The target was a bacterial Cupin 2 conserved barrel domain protein.

Target sequence: MQLQTGNLFSFEGTRGVDERIDMLVTGRHVNVERIVSMGHASPEGFWYDDSRAEWVVLLSGAAALEFEEDSMLHDMSPGDYVLIEPHCRHRVAWTHAEEPTVWLAIYCER

Starting nanobody, numbered sequentially along the chain: EVQLVESGGGLVQPGGSLRLSCAASGFTVSEAYLSWVRQAPGKGLEWIGRIYQNGGALYNPSLESLVTISRDNSKNTLYLQMNSLRAEDTATYYCARDPHAHFSSDIFAGYWGQGTTVTVSS

In silico complex, binder last:
């Protein structure tokens, strides 16, 4: 029996400009990623537009999302989650510059 | 400075296989998540797949059965294995490092190689 275990708050420090993204589960209709950001944000004018639904929770740190349909920033604190429907255009406005922000993202095809 | 150099392209017969390489310098491949992308003549960019820092991979569903992404950390090199090639797989193939690929499989601004051309023709 192969038991796959881990801790979402265990990660090696960032060495470059990239967020750390670990693929945790790859399924036929679902993918699960753990993301670690530190000051990372979407470039100006950039919008994500994914055909999958995304449920994302902020586990530690702080961040804000921006949705194209809503000009107000959606601030996130630990425990906050968002369900982003397919093709709902969004971006990461900012992540905490001095502490790691840990996200768990679940992508689903419906 | 960050550089990505693709190689291994060329002419291949339909049904054949090809392995492309992407040599990285200026960063360690296991510290980044890296993508393969292609552009067929006269078409837009098509995302092939991505490898994450922990070695997991995500593929374009339409190509999933035909491609495999891997890396060799000792050579600081990313690979794309392509099998059962068809004429429609004729394209320039790029590897890319995109520090902003959070929440999406879409293609972003980032570091790109110069590309290597694959031609599938009988």
């Amino acid at each position: 029996m192969q038991l796959q275990t881990g801790n979402l708050f265990s990660f090696e420090g960032t060495r470059g400009v990239d967020e750390r993204i670990d693929m945790l589960v790859t399924g036929r209709h679902v993918n699960v990623e753990r993301i670690v950001s530190m000051g990372h944000a979407s470039p100006e004018g950039f919008w994500y537009d994914d055909s999958r639904a995304e449920w994302v929770v902020l586990l530690s740190g702080a961040a804000a999302l921006e949705f194209e349909e809503d000009s107000m920033l959606h601030d996130m604190s630990p425990g906050d989650y968002v369900l982003i429907e397919p093709h709902c255009r969004h971006r990461v406005a900012w992540t905490h510059a001095e502490e790691p922000t840990v996200w768990l993202a679940i992508y689903c095809e419906r | 400075e960050v550089q990505l150099v693709e190689s291994g392209g060329g002419l291949v017969q339909p049904g054949g296989s090809l392995r492309l390489s992407c040599a990285a310098s200026g960063f360690t491949v296991s510290e980044a998540y890296l993508s393969w992308v292609r552009q067929a003549p006269g078409k837009g960019l098509e995302w092939i797949g991505r490898i994450y820092q922990n070695g997991g991979a995500l593929y374009n569903p339409s190509l999933e059965s035909l491609v495999t992404i891997s890396r060799d950390n000792s050579k600081n090199t990313l690979y794309l294995q392509m099998n059962s090639l068809r004429a429609e797989d004729t394209a320039t193939y790029y590897c890319a490092r995109d520090p902003h690929a959070h929440f999406s499989s879409d293609i972003f601004a980032g570091y790109w190689g110069q590309g290597t051309t694959v031609t599938v023709s009988s």

All structures and binding outcomes described here were predicted by computation, and none was measured in an assay.

## Variant 1: Y52L/S105K

In the starting nanobody, which served as the first parent, Y52 of CDR2 lay against target strand residues I21, M23 and E33 and hydrogen-bonded to E33. S105 of CDR3 only grazed target D50. With Y52L/S105K in place, predicted binding fell, and the parent was kept.

The variant could not be placed reliably on the target. Loss of the tyrosine ring and hydroxyl was a plausible cause, although the two mutations were not tested separately.

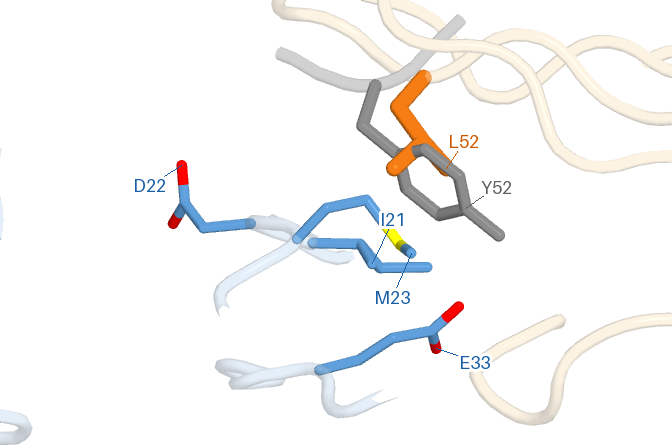
Y52L is shown with the old side chain in gray, the new one in orange, and target I21, D22, M23 and E33 in blue. The close-ups each come from a single predicted structure, whose polar contacts are dashed; the description keeps to bonds found in a majority of the models.

## Variant 2: H100Y

H100 of CDR3 rested against P43 in a target loop. When H100Y was assessed, the binder outperformed the parent in predicted binding, and the mutation was carried forward.

The pose shifted, and Y100 contacted target F46 and Y48 as well as P43. The larger ring probably covered this patch of proline and aromatic side chains more fully than histidine had.

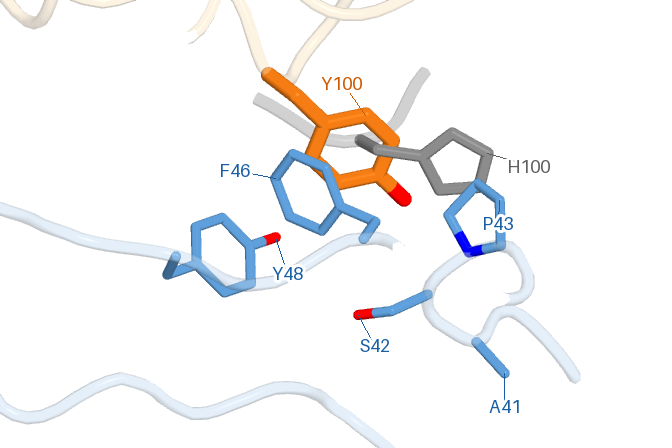
H100Y is shown near target P43, F46 and Y48, with the old binder laid onto the new pose.

## Variant 3: A32S/L34V

Both mutations lay in CDR1, where A32 brushed target D18 and L34 made no lasting target contact. A32S/L34V counted as a loss for predicted binding and was dropped.

S32 gained a hydrogen bond to target D18, but binder R97 stopped packing against that residue. The exchange may have been unfavorable, or valine may have supported the loop less well than leucine.

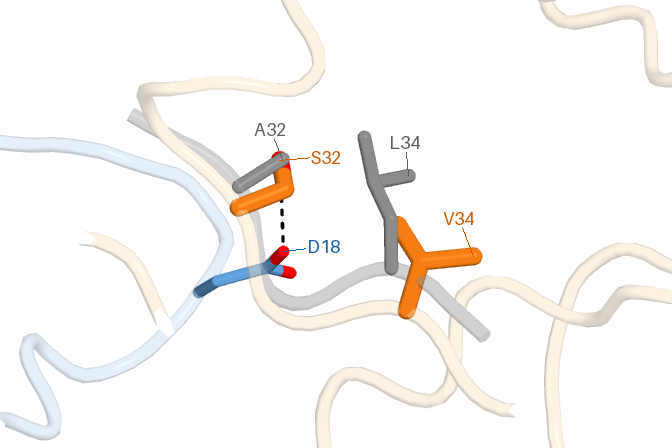
A32S and L34V are shown with target D18.

## Variant 4: Q53W

Q53 of CDR2 hydrogen-bonded to the target backbone at E19 and I21 and leaned on R20. With Q53W in place, modelled binding declined, so glutamine was retained.

In a shifted pose, W53 lay against target E19 and R20 and kept a main-chain hydrogen bond with I21. The added bulk apparently did not repay the loss of the bonds made by the glutamine amide.

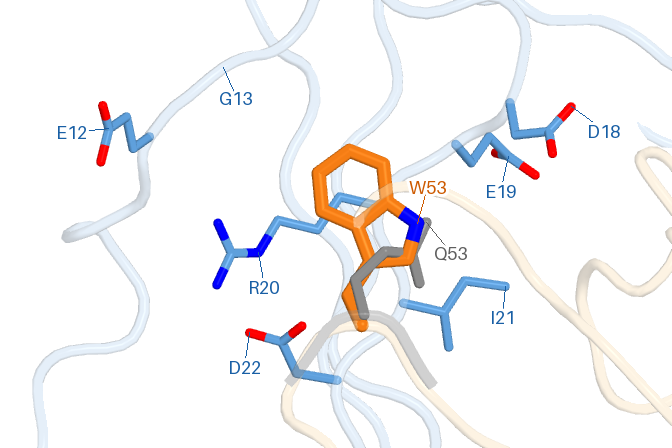
Q53W is shown among target residues including E19, R20 and I21.

## Variant 5: Y52I/D106N

Binder Y52 contacted target I21, M23 and E33, while D106 of CDR3 sat near the like charge of target D49. On assessment, Y52I/D106N was predicted to underperform the parent by a wide margin and was discarded.

No dependable pose emerged. Any relief of charge repulsion was probably outweighed by losing the tyrosine's packing and its hydrogen bond to E33, though the paired change left the cause uncertain.

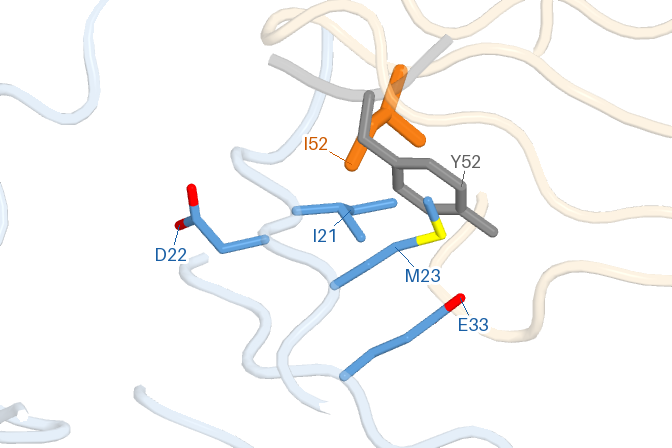
Y52I is shown with target I21, D22, M23 and E33.

## Variant 6: N54T

N54 of CDR2 packed against target D22 and hydrogen-bonded to the backbone of M23. N54T amounted to a large loss in predicted binding, and the parent stood.

The model gave no trustworthy placement for this variant. Threonine can form hydrogen bonds, but its shorter, branched side chain may have failed to reach the target backbone as the amide did.

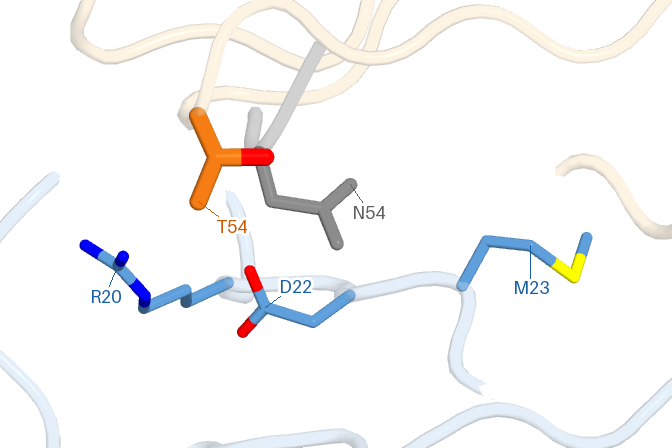
N54T is shown with target R20, D22 and M23.

## Variant 7: Y33L

Y33 of CDR1 lay against I21 on a target strand. With Y33L in place, predicted binding rose, and this variant became the parent.

L33 kept the I21 contact, while binder R97 and Y100 lost their packing against target D18 and Y48, respectively. A compact aliphatic side chain may have suited the isoleucine better, but the contacts alone did not explain the gain.

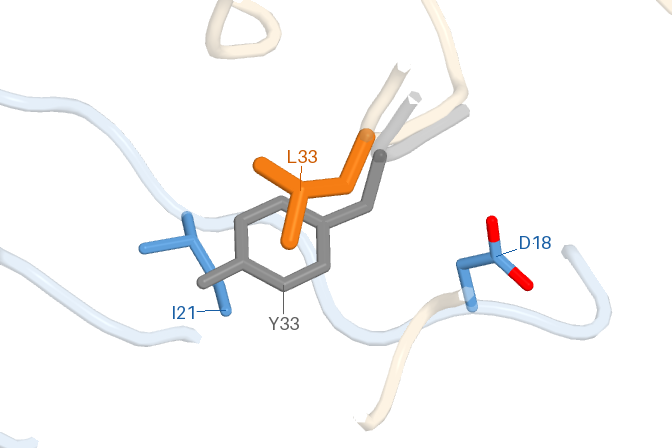
Y33L is shown with target D18 and I21.

## Variant 8: A57P

A57 of CDR2 made only glancing contact with target T26. When A57P was assessed, its computed binding was about that of the parent, and alanine stayed.

P57 was just as marginal a neighbor of T26. The loop seemed to tolerate the more rigid residue without profiting from it.

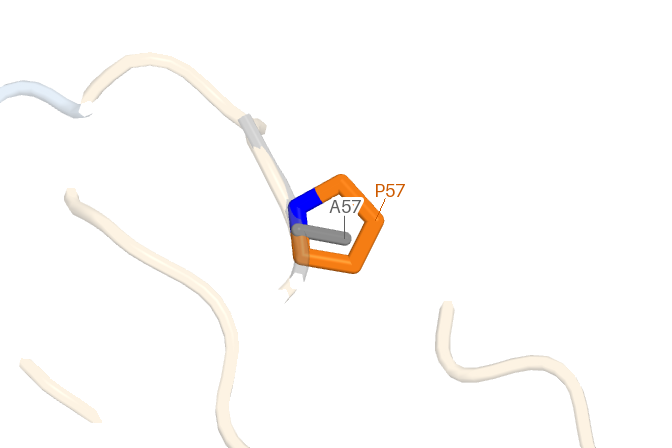
A57P is shown with no target residue close enough to be drawn.

## Variant 9: A57L/H102Y

Binder A57 lay at the edge of contact with target T26, and H102 of CDR3 rested on target Y48. A57L/H102Y ranked as a large gain in predicted binding, and both mutations joined Y33L and H100Y in the parent.

The pose shifted, and the backbone of L57 hydrogen-bonded to target T26. Y102 packed against target F46, Y48 and D49 and hydrogen-bonded to the D49 backbone. Binder Y100 regained its packing with Y48, although binder Q53 lost its main-chain bond with target I21. Fuller coverage of the aromatic loop and a new anchor on the strand could both have helped, so neither mutation could be credited alone.

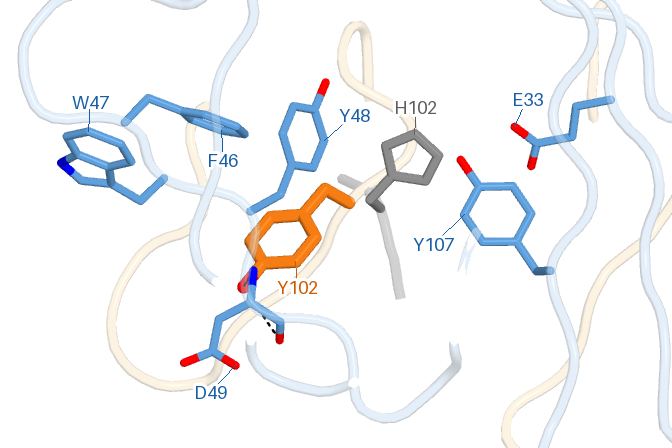
H102Y is shown among target residues including F46, W47, Y48 and D49.

## Variant 10: P99E

In the new parent, P99 of CDR3 sat against target D18. With P99E in place, expected binding fell, and proline was retained.

E99 found no stable partner, and the pose moved. Binder F103 and F108 picked up target R52 and F46, respectively, but Y100 lost its backbone bond to target Y48, and Y102 came away from F46 and Y48. Proline had probably held CDR3 in shape, and an acidic neighbor may also have been unwelcome beside D18.

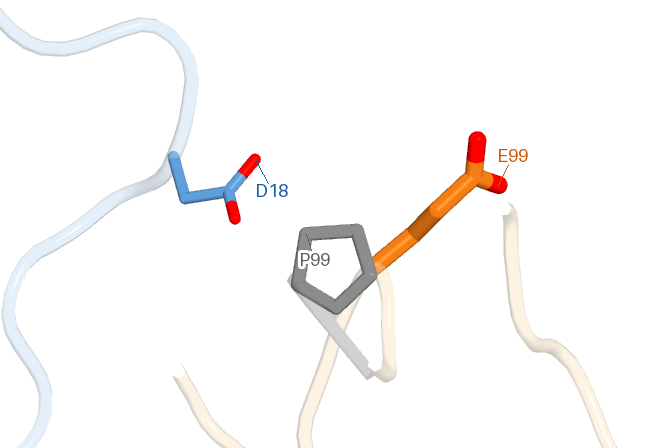
P99E is shown with target D18.

## Variant 11: N54V

Binder N54 still touched target D22 and bonded to the M23 backbone. Once assessed, N54V fell far short of the parent in predicted binding and was set aside.

V54 only skimmed target R20 and D22. Binder L57 also lost its bond to target T26, and binder P99 its contact with D18. Valine has no side-chain group for hydrogen bonding, and the missing link to M23 likely loosened the wider interface.

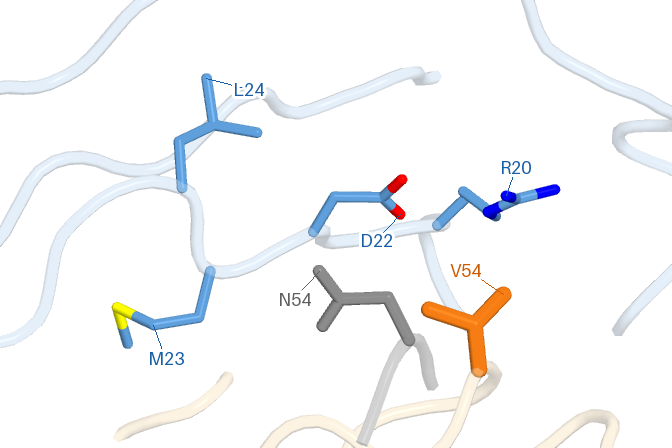
N54V is shown with target R20, D22, M23 and L24.

## Variant 12: N54S

N54S put a small hydroxyl side chain in place of the amide that met target D22 and M23. It proved a heavy loss for modelled binding and was not kept.

S54 scarcely reached D22. In the shifted pose, binder R50 formed a salt bridge with target E33, and binder Y102 engaged target R52. However, binder Q53, L57 and P99 lost contacts with target I21, T26 and D18, respectively. Polarity without the reach of asparagine appeared insufficient.

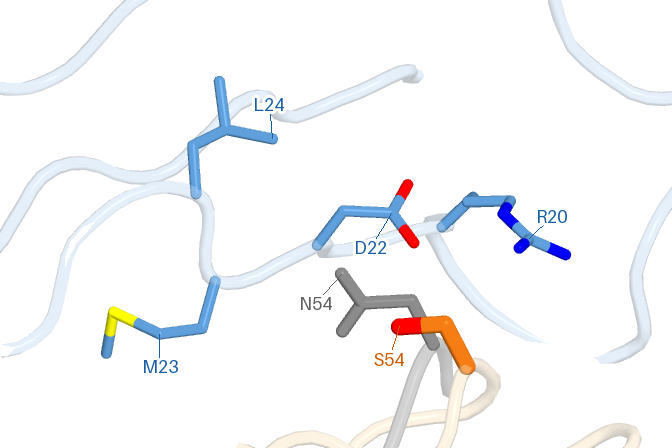
N54S is shown with target R20, D22, M23 and L24.

## Variant 13: N54K

N54K introduced a positive charge where asparagine had touched the acidic target D22 and bonded to the M23 backbone. With it in place, predicted binding dropped steeply, leaving the parent unchanged.

K54 formed a salt bridge with D22, but lacked the M23 bond and approached the like charge of target R34. The pose shifted, gaining some contacts but breaking the bonds from binder L57 and Y100 to target T26 and Y48. A charge pair was apparently no substitute for the amide's fit to the backbone.

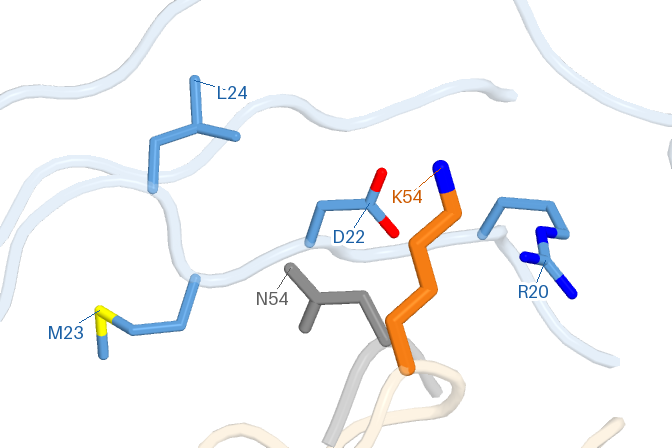
N54K is shown with target R20, D22, M23 and L24.

## Variant 14: Y52K

Y52K changed only the binder tyrosine that lay across target I21, M23 and E33. On assessment, the variant greatly underperformed the parent in computed binding and was rejected.

Its position on the target could not be established. Although lysine might in principle pair with E33, the result suggested that this site needed a broad ring together with a hydroxyl, consistent with the earlier leucine and isoleucine variants.

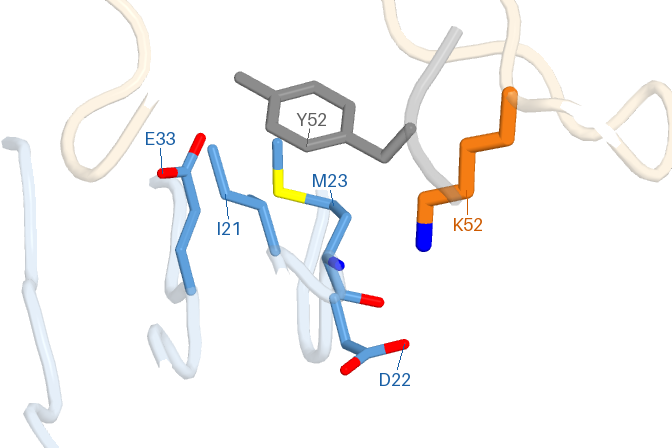
Y52K is shown with target I21, D22, M23 and E33.

## Variant 15: I107V

I107 of CDR3 made faint contact with target G45. I107V was judged roughly neutral for predicted binding and was not adopted.

V107 had no persistent target contact. Trimming a side chain at the margin of the interface presumably cost little.

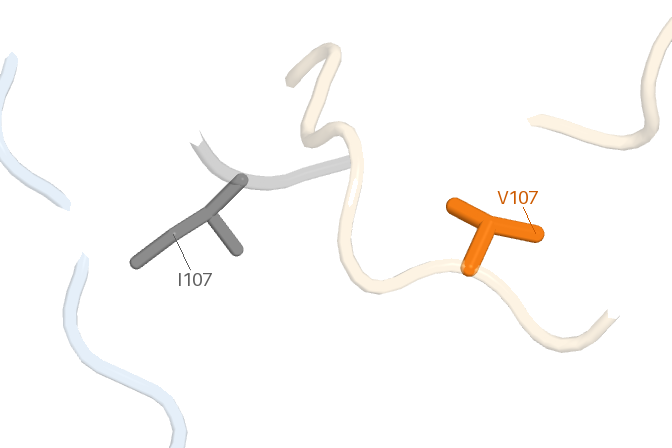
I107V is shown with the old binder laid onto the new pose and no target residue near enough to be drawn.

## Variant 16: Y100A

Binder Y100 covered target P43, F46 and Y48, and its backbone hydrogen-bonded to Y48. With Y100A in place, predicted binding weakened, and tyrosine was retained.

A100 kept the backbone bond but none of the ring's packing. As the pose shifted, binder F108 moved onto P43 and F46, while binder Y102 lost its F46 contact and D49 bond, and binder L57 its T26 bond. The ring at position 100 therefore seemed both to cover the patch and to help position the binder.

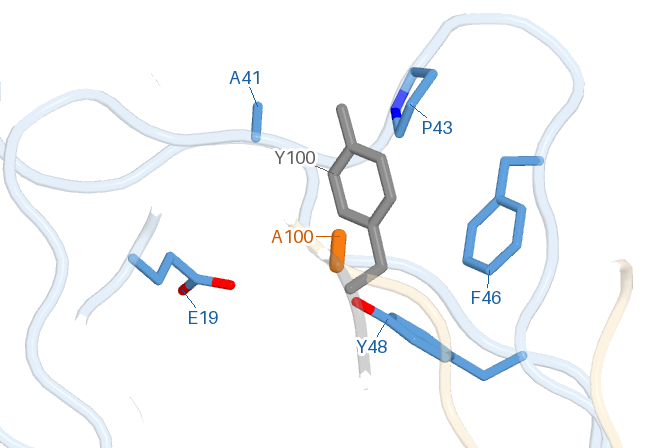
Y100A is shown near target P43, F46 and Y48, with the old binder laid onto the new pose.

## The final design and the target's preferences

The best design was variant 9, carrying Y33L/A57L/H100Y/H102Y. It was predicted to bind far better than the starting nanobody, and its interface was modelled with confidence.

Final sequence: EVQLVESGGGLVQPGGSLRLSCAASGFTVSEALLSWVRQAPGKGLEWIGRIYQNGGLLYNPSLESLVTISRDNSKNTLYLQMNSLRAEDTATYYCARDPYAYFSSDIFAGYWGQGTTVTVSS

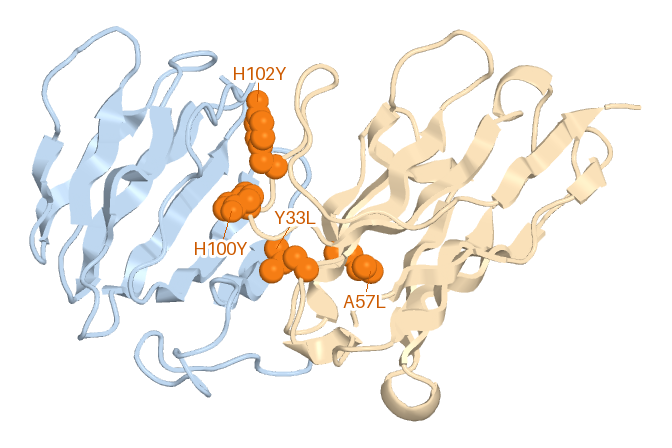
The whole final complex is shown with the target in pale blue, the binder in pale orange, and side chains that differ from the start as orange spheres.

The predictions favored a binder that held two parts of the target at once. Along the strands, CDR2 needed precisely fitted polar groups: tyrosine at 52 to cover target I21 and M23 and bond to E33, and the amides of Q53 and N54 to bond to the target backbone. Leucine was preferred to tyrosine at binder position 33, beside target I21.

At the target loop spanning P43 to D49, the predictions favored aromatic side chains from CDR3. Tyrosine at 100 surpassed both histidine and alanine, and proline at 99 probably kept it in position. Tyrosine at 102 was favored together with leucine at 57, although their separate shares remained unknown.

The changes most strongly disfavored were replacements of binder Y52 or N54, even by residues offering a complementary charge. Tryptophan at 53, glutamate at 99 and the A32S/L34V pair also lowered predicted binding, whereas the peripheral A57P and I107V made little difference. A new hydrogen bond or salt bridge was no assurance of a predicted gain when established contacts were lost along the way.